Engineer: What is the target, and where is the site?

Analyst: It is a hotdog fold thioesterase from Nocardioides. The site spans strand surfaces and nearby helix and loop residues. Every structure and outcome here is computed, not measured.

Engineer: The target sequence is: MTSQSSAPVDNYAKHLGVSIVQHGGGHAESFVTVTSDHLNPHGTTHGAFLFSVSGIALAAAANNETHSGVISHVAIDYLRPVREGDELRAEAKVDVRLPKEDIYVVKVCRGDEVVARATGRGNRRERA

The starting nanobody is: EVQLVESGGGLVQAGGSLRLSCVASGILSRKQIMAWYRQPPGNERDWVATIRGTRTYYADSVKGRFTVSRDNAKNTLYLQMNSLEPEDTATYYCWDAKNQIWGQGTLVTVSS

Predicted structure:
Amino acid sequence: MTSQSSAPVDNYAKHLGVSIVQHGGGHAESFVTVTSDHLNPHGTTHGAFLFSVSGIALAAAANNETHSGVISHVAIDYLRPVREGDELRAEAKVDVRLPKEDIYVVKVCRGDEVVARATGRGNRRERA
Amino acid sequence: EVQLVESGGGLVQAGGSLRLSCVASGILSRKQIMAWYRQPPGNERDWVATIRGTRTYYADSVKGRFTVSRDNAKNTLYLQMNSLEPEDTATYYCWDAKNQIWGQGTLVTVSS
């Protein structure tokens, strides 16, 4: 009988106010409402914060009770401005499974609008 | 400290319905992300549904049959399960994504 163990607490996500929902099967989501602490000096959402929201979803997608994934590459495109109060959902899904690594796609959405898109590469390891 | 307690599980015939409840000991904010998961016997815990405010998201396997909702006045999350199939047999858990806390689970058995 295989029992599911919870993923470890993501303290960085908690610090940023990001909530995580793991789906399993190389799929996860992160959710956040943008606050003033997430803004760049120009008053829009910091690109580094959008990268963090994407990376949190990506890490959650790459790690489960049987496998870990160490992310070795991420490329992100910022497609639309994001502002304080925007409610964001980042969805990470495995796109290509290879023998020792997986390729992920992440979409960050405001409602139905994609505001950022990323790809990520994770080196898959069996958990000890 | 928030604690979550699920209830409403039981034995039901295929094609039947059940409503699960998840009562939180703390106050749930309207925008707090809550989710339902299930763990079939001998298998990993699977995501079922997520609710954020009025927006809901469902796993493909339950879409159209299950409905997640919340009653903020009662600090309660619900899962209405219709058209149940034997494959829906599992222990169902609620998840508080903000606090990263699981409930204790409630068993649903769907017999053919």

Numbering runs sequentially along each chain, without an antibody scheme. How do they meet?

Analyst: Binder I33, T50, R52 and Y57 gather around target F31, and binder K31 forms a salt bridge with target E87. The binder's Y37 and W47 meet target Q22 and H23, while its Q100 reaches target V9 and D10.

Engineer: Does R52->V, in the binder's CDR2, favour binding or disfavour it?

Analyst: The prediction favours it, making this candidate the incumbent, our best so far. Arginine lies against target F31 and E87 and hydrogen-bonds to T33 and the V32 and L88 backbones. Valine keeps only F31. The pose shifts, and binder A97 gains a backbone hydrogen bond with target I20, which may help offset the losses.

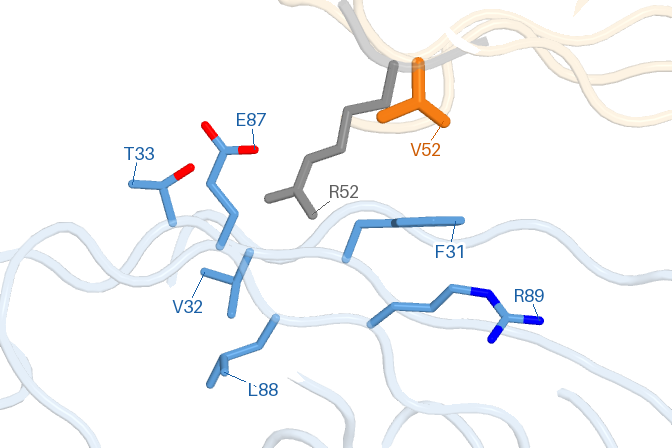
R52->V near target F31, T33 and E87, with the old side chain gray, the new one orange and target residues blue. Here and below, any dashes link polar atoms that lie close in one sampled model; the description keeps to bonds found in a majority of the models.

Engineer: Is A97->D, in CDR3, something I'd regret ordering?

Analyst: Probably; predicted binding gets far worse. Alanine sits against target S19 while its backbone pairs with I20. With aspartate, no reliable pose emerges. A larger, charged group may not fit so near the strand.

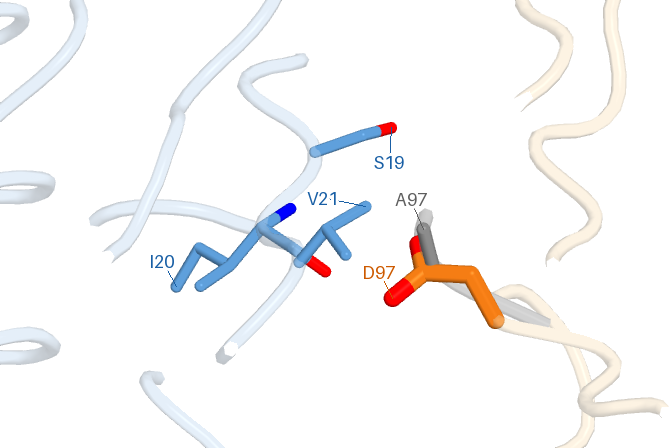
A97->D beside target S19, I20 and V21.

Engineer: Would I33->G, in CDR1, be a step backward?

Analyst: Yes, modelled binding worsens sharply. Isoleucine rests on target S19 and F31, whereas glycine only grazes V21 in a shifted pose. Removing the side chain probably costs useful nonpolar packing.

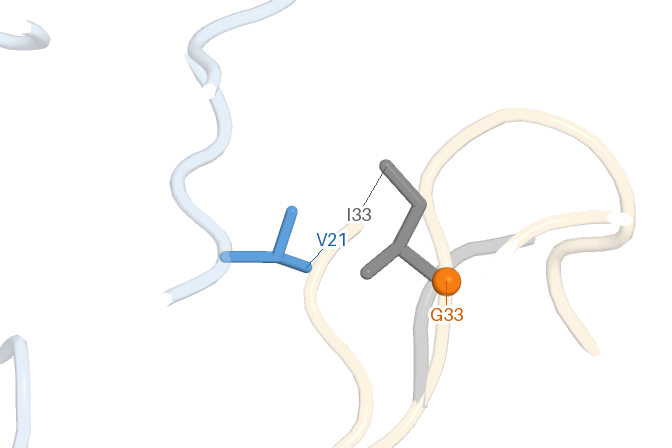
I33->G near target V21, with the old binder overlaid on the new pose.

Engineer: Is Q100->G, in CDR3, harmful or helpful to the complex?

Analyst: Very harmful, by prediction. Glutamine lies against target V9 and D10 and hydrogen-bonds to the D10 backbone. Glycine merely brushes S5, and binder W95 loses its hydrogen bond to target I20 as the pose moves. Glutamine may anchor this loop.

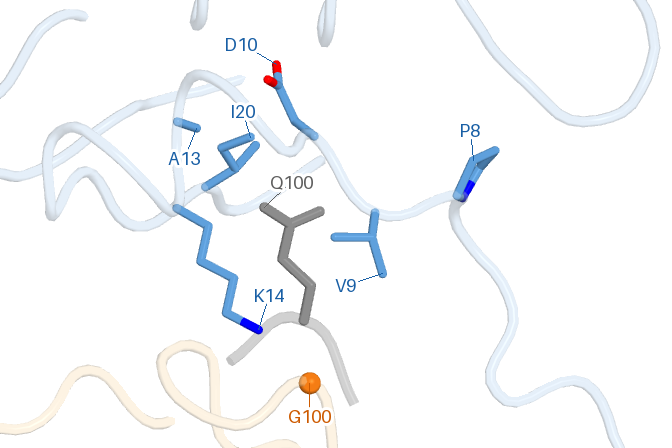
Q100->G beside target V9, D10 and K14.

Engineer: Does N99->W, next door, favour binding?

Analyst: It strongly disfavours predicted binding. Asparagine hardly reaches target K14, yet tryptophan leaves no dependable pose. So faint a contact doesn't explain that loss.

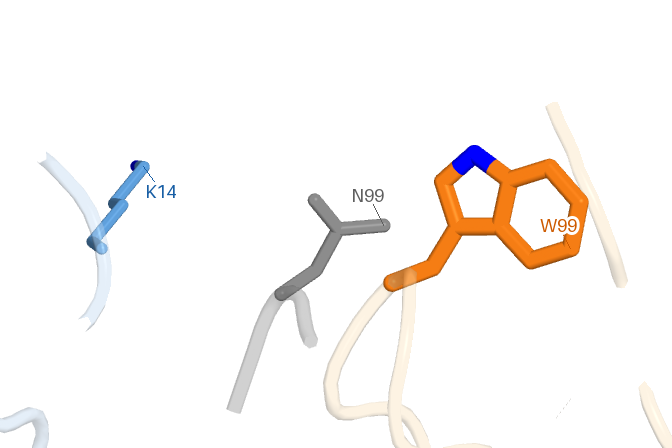
N99->W near target K14.

Engineer: Would I regret ordering N99->S?

Analyst: Probably; expected binding gets worse, though less severely. Serine makes no lasting target contact, and the shifted binder loses its W95 hydrogen bond to target I20 and its A97 contact with S19. Since larger and smaller replacements both suffer, asparagine may support CDR3's shape.

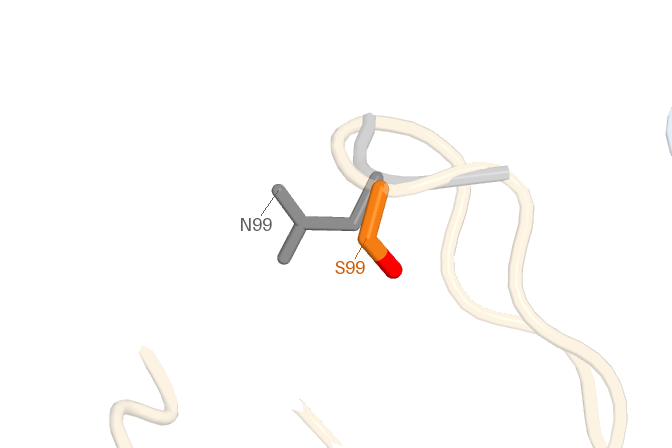
N99->S, with the old binder overlaid on the new pose and no target residue close enough to draw.

Engineer: Would W95->Y, also in CDR3, be a step backward?

Analyst: No, more like standing still in the prediction, so the incumbent stays. Tryptophan hydrogen-bonds to the target's I20 backbone, while tyrosine scarcely meets I20. The shifted pose also loses binder A97's strand contacts, but a new salt bridge from binder R55 to target D112 may compensate.

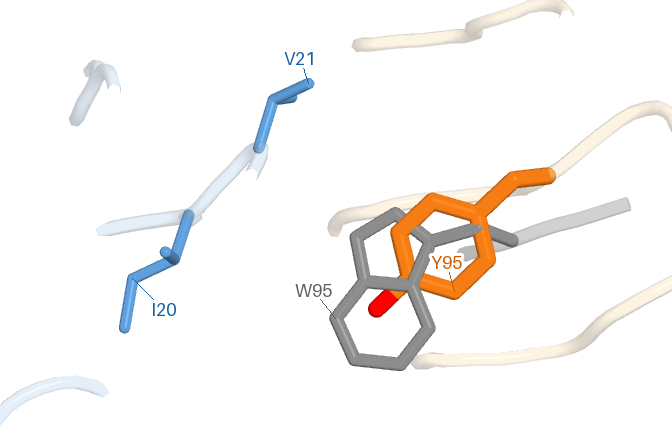
W95->Y beside target I20 and V21.

Engineer: Is Q100->R harmful or helpful?

Analyst: Harmful, with a large predicted loss. Arginine keeps target V9 but gives up both glutamine's packing and its hydrogen bond at D10, and the pose shifts. Despite its positive charge, it forms no salt bridge with that aspartate.

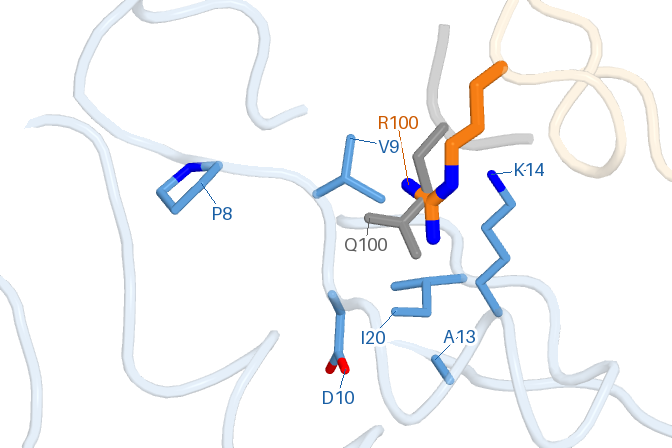
Q100->R beside target V9, D10 and K14.

Engineer: Does V52->I favour binding or disfavour it?

Analyst: It disfavours modelled binding, so valine stays. Both side chains rest on target F31, and the contacts don't explain the difference.

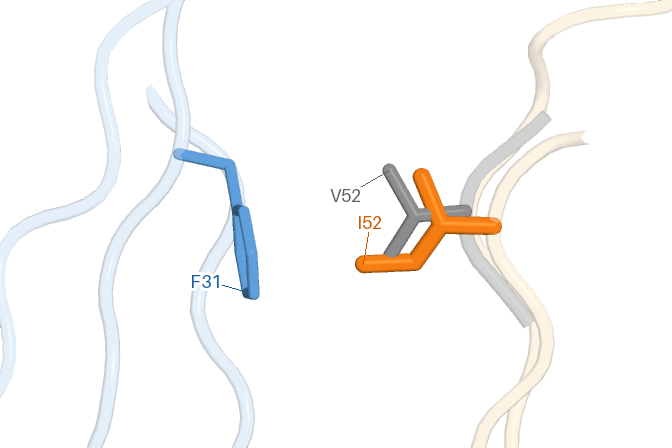
V52->I beside target F31.

Engineer: Is Q100->S a mutation I'd regret ordering?

Analyst: Probably; predicted binding falls steeply. Serine holds no consistent target contact, and in the shifted pose binder I33 and A97 both leave target S19. Serine is polar but likely too short to reach the D10 backbone as glutamine does.

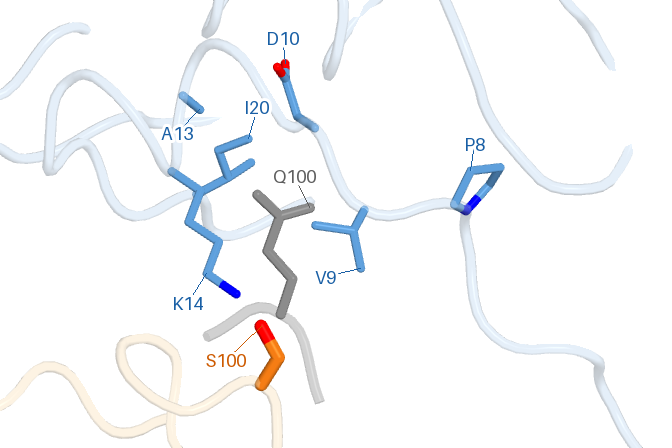
Q100->S near target V9, D10 and K14.

Engineer: Would I33->F be a step backward?

Analyst: Yes, a big one for expected binding. Isoleucine's fit against target S19 and F31 gives way to an uncertain pose. Phenylalanine is also nonpolar, but its rigid ring may be too bulky here.

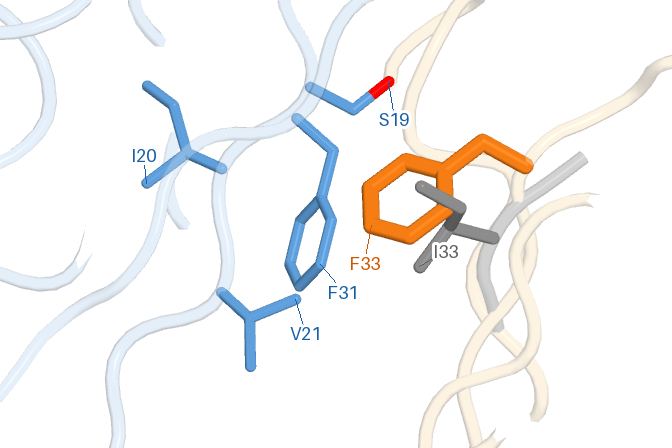
I33->F near target S19, V21 and F31.

Engineer: Is I33->R harmful or helpful?

Analyst: Harmful, as modelled, though less so than phenylalanine. Arginine hydrogen-bonds to target S19 and T33, lies along F31, V32 and E87, and forms a salt bridge with E87. These come in a different pose, which may sacrifice the fit that isoleucine supports.

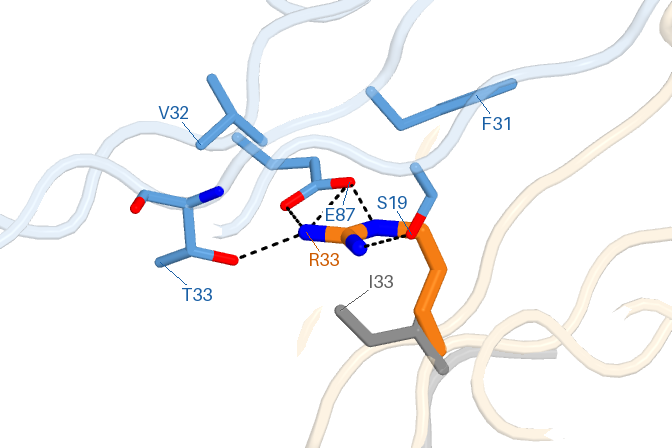
I33->R among target S19, F31, T33 and E87, with the old binder overlaid on the new pose.

Engineer: Does Q100->W favour binding or disfavour it?

Analyst: The prediction strongly disfavours it. Tryptophan trades target V9 and D10 for K14, and binder W95 loses its bond to target I20 as the pose shifts. Every replacement tried loses the D10 backbone hydrogen bond, suggesting that glutamine's reach and amide both matter.

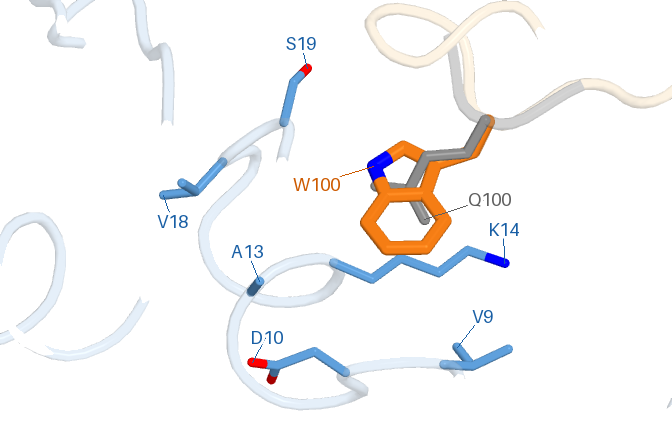
Q100->W near target V9, D10 and K14, with the old binder overlaid on the new pose.

Engineer: Would I regret ordering I33->Q?

Analyst: Probably; computed binding is far worse, with no trustworthy pose. A flexible, polar side chain seems a poor substitute for isoleucine's compact hydrocarbon against target S19 and F31.

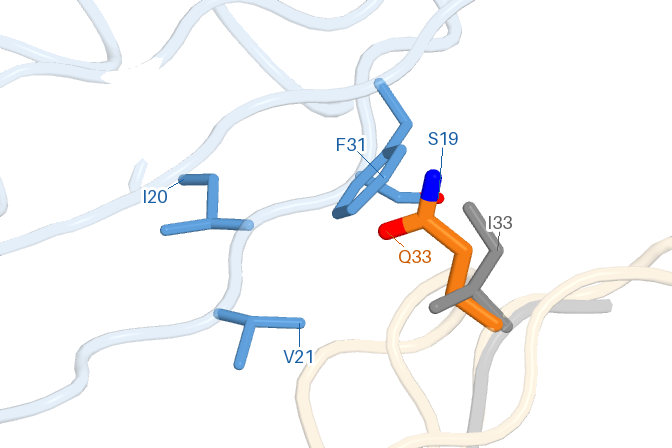
I33->Q near target S19 and F31, with the variant overlaid on the earlier design's pose.

Engineer: Would I33->V be a step backward?

Analyst: No, a predicted step forward, and this candidate becomes the incumbent. Valine keeps target S19 and F31 with one carbon fewer, perhaps fitting more comfortably. Elsewhere, binder Y37 stops packing against target Q22, and binder E44 loses a hydrogen bond to target T66 and nears like-charged E65, so the contacts alone don't explain the gain.

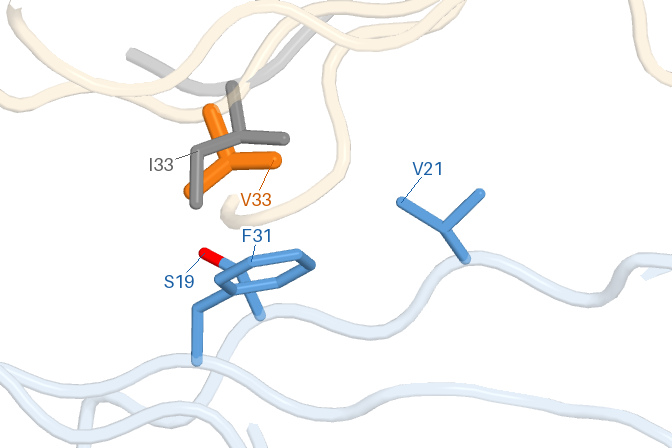
I33->V beside target S19, V21 and F31.

Engineer: Is V52->W, on that incumbent, harmful or helpful?

Analyst: Helpful, by prediction, and it is carried forward. Valine meets only target F31, while tryptophan spreads across F31, E87, L88 and R89. Binder Y37 also settles against target Q22 again. Since isoleucine does worse than valine, the broad, flat ring probably matters more than added size alone.

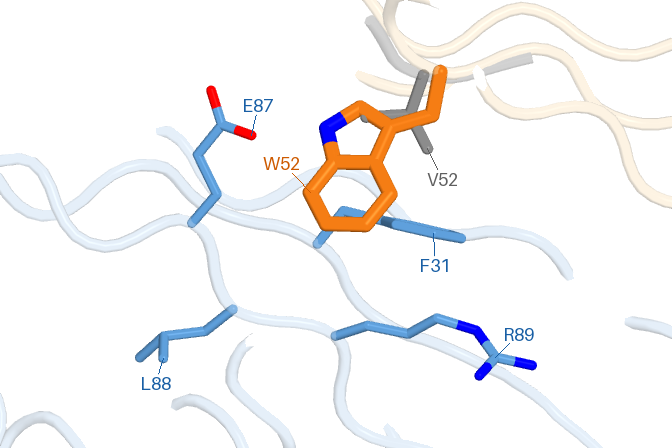
V52->W beside target F31, E87, L88 and R89.

Engineer: Which design is best overall?

Analyst: This last candidate, carrying I33->V and R52->W relative to the start. Its predicted binding is far better than the starting design's, and its interface is modelled with confidence.

Its sequence is: EVQLVESGGGLVQAGGSLRLSCVASGILSRKQVMAWYRQPPGNERDWVATIWGTRTYYADSVKGRFTVSRDNAKNTLYLQMNSLEPEDTATYYCWDAKNQIWGQGTLVTVSS

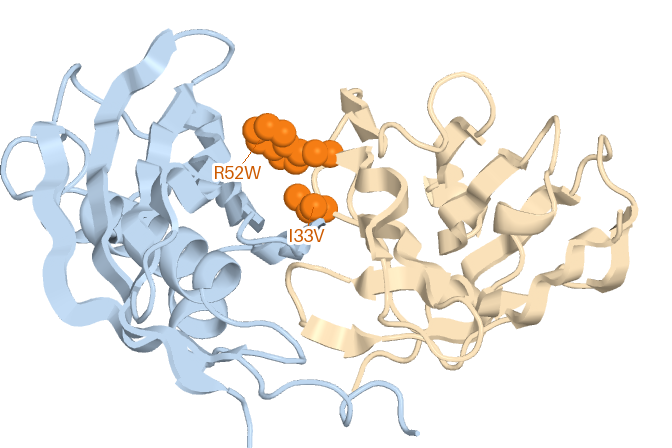
The whole final complex, with the target pale blue, the binder pale orange and side chains that differ from the start as orange spheres.

Engineer: What does this target want from a binder?

Analyst: The predictions favour two nonpolar side chains around target F31: a small, branched valine at binder position 33, and a broad tryptophan at 52 that also covers target E87 to R89. In CDR3, they favour small A97 pairing with the target's I20 backbone, Q100 bonding to its D10 backbone, and N99 left alone. Position 95 tolerates tryptophan or tyrosine. Binder K31 and R55 form salt bridges with target E87, and binder Y37 and W47 meet target Q22 and H23, though no mutation tests these.

The predictions argue against glycine, phenylalanine, glutamine or arginine at 33, arginine or isoleucine at 52, aspartate at 97, and every replacement tried at 99 and 100.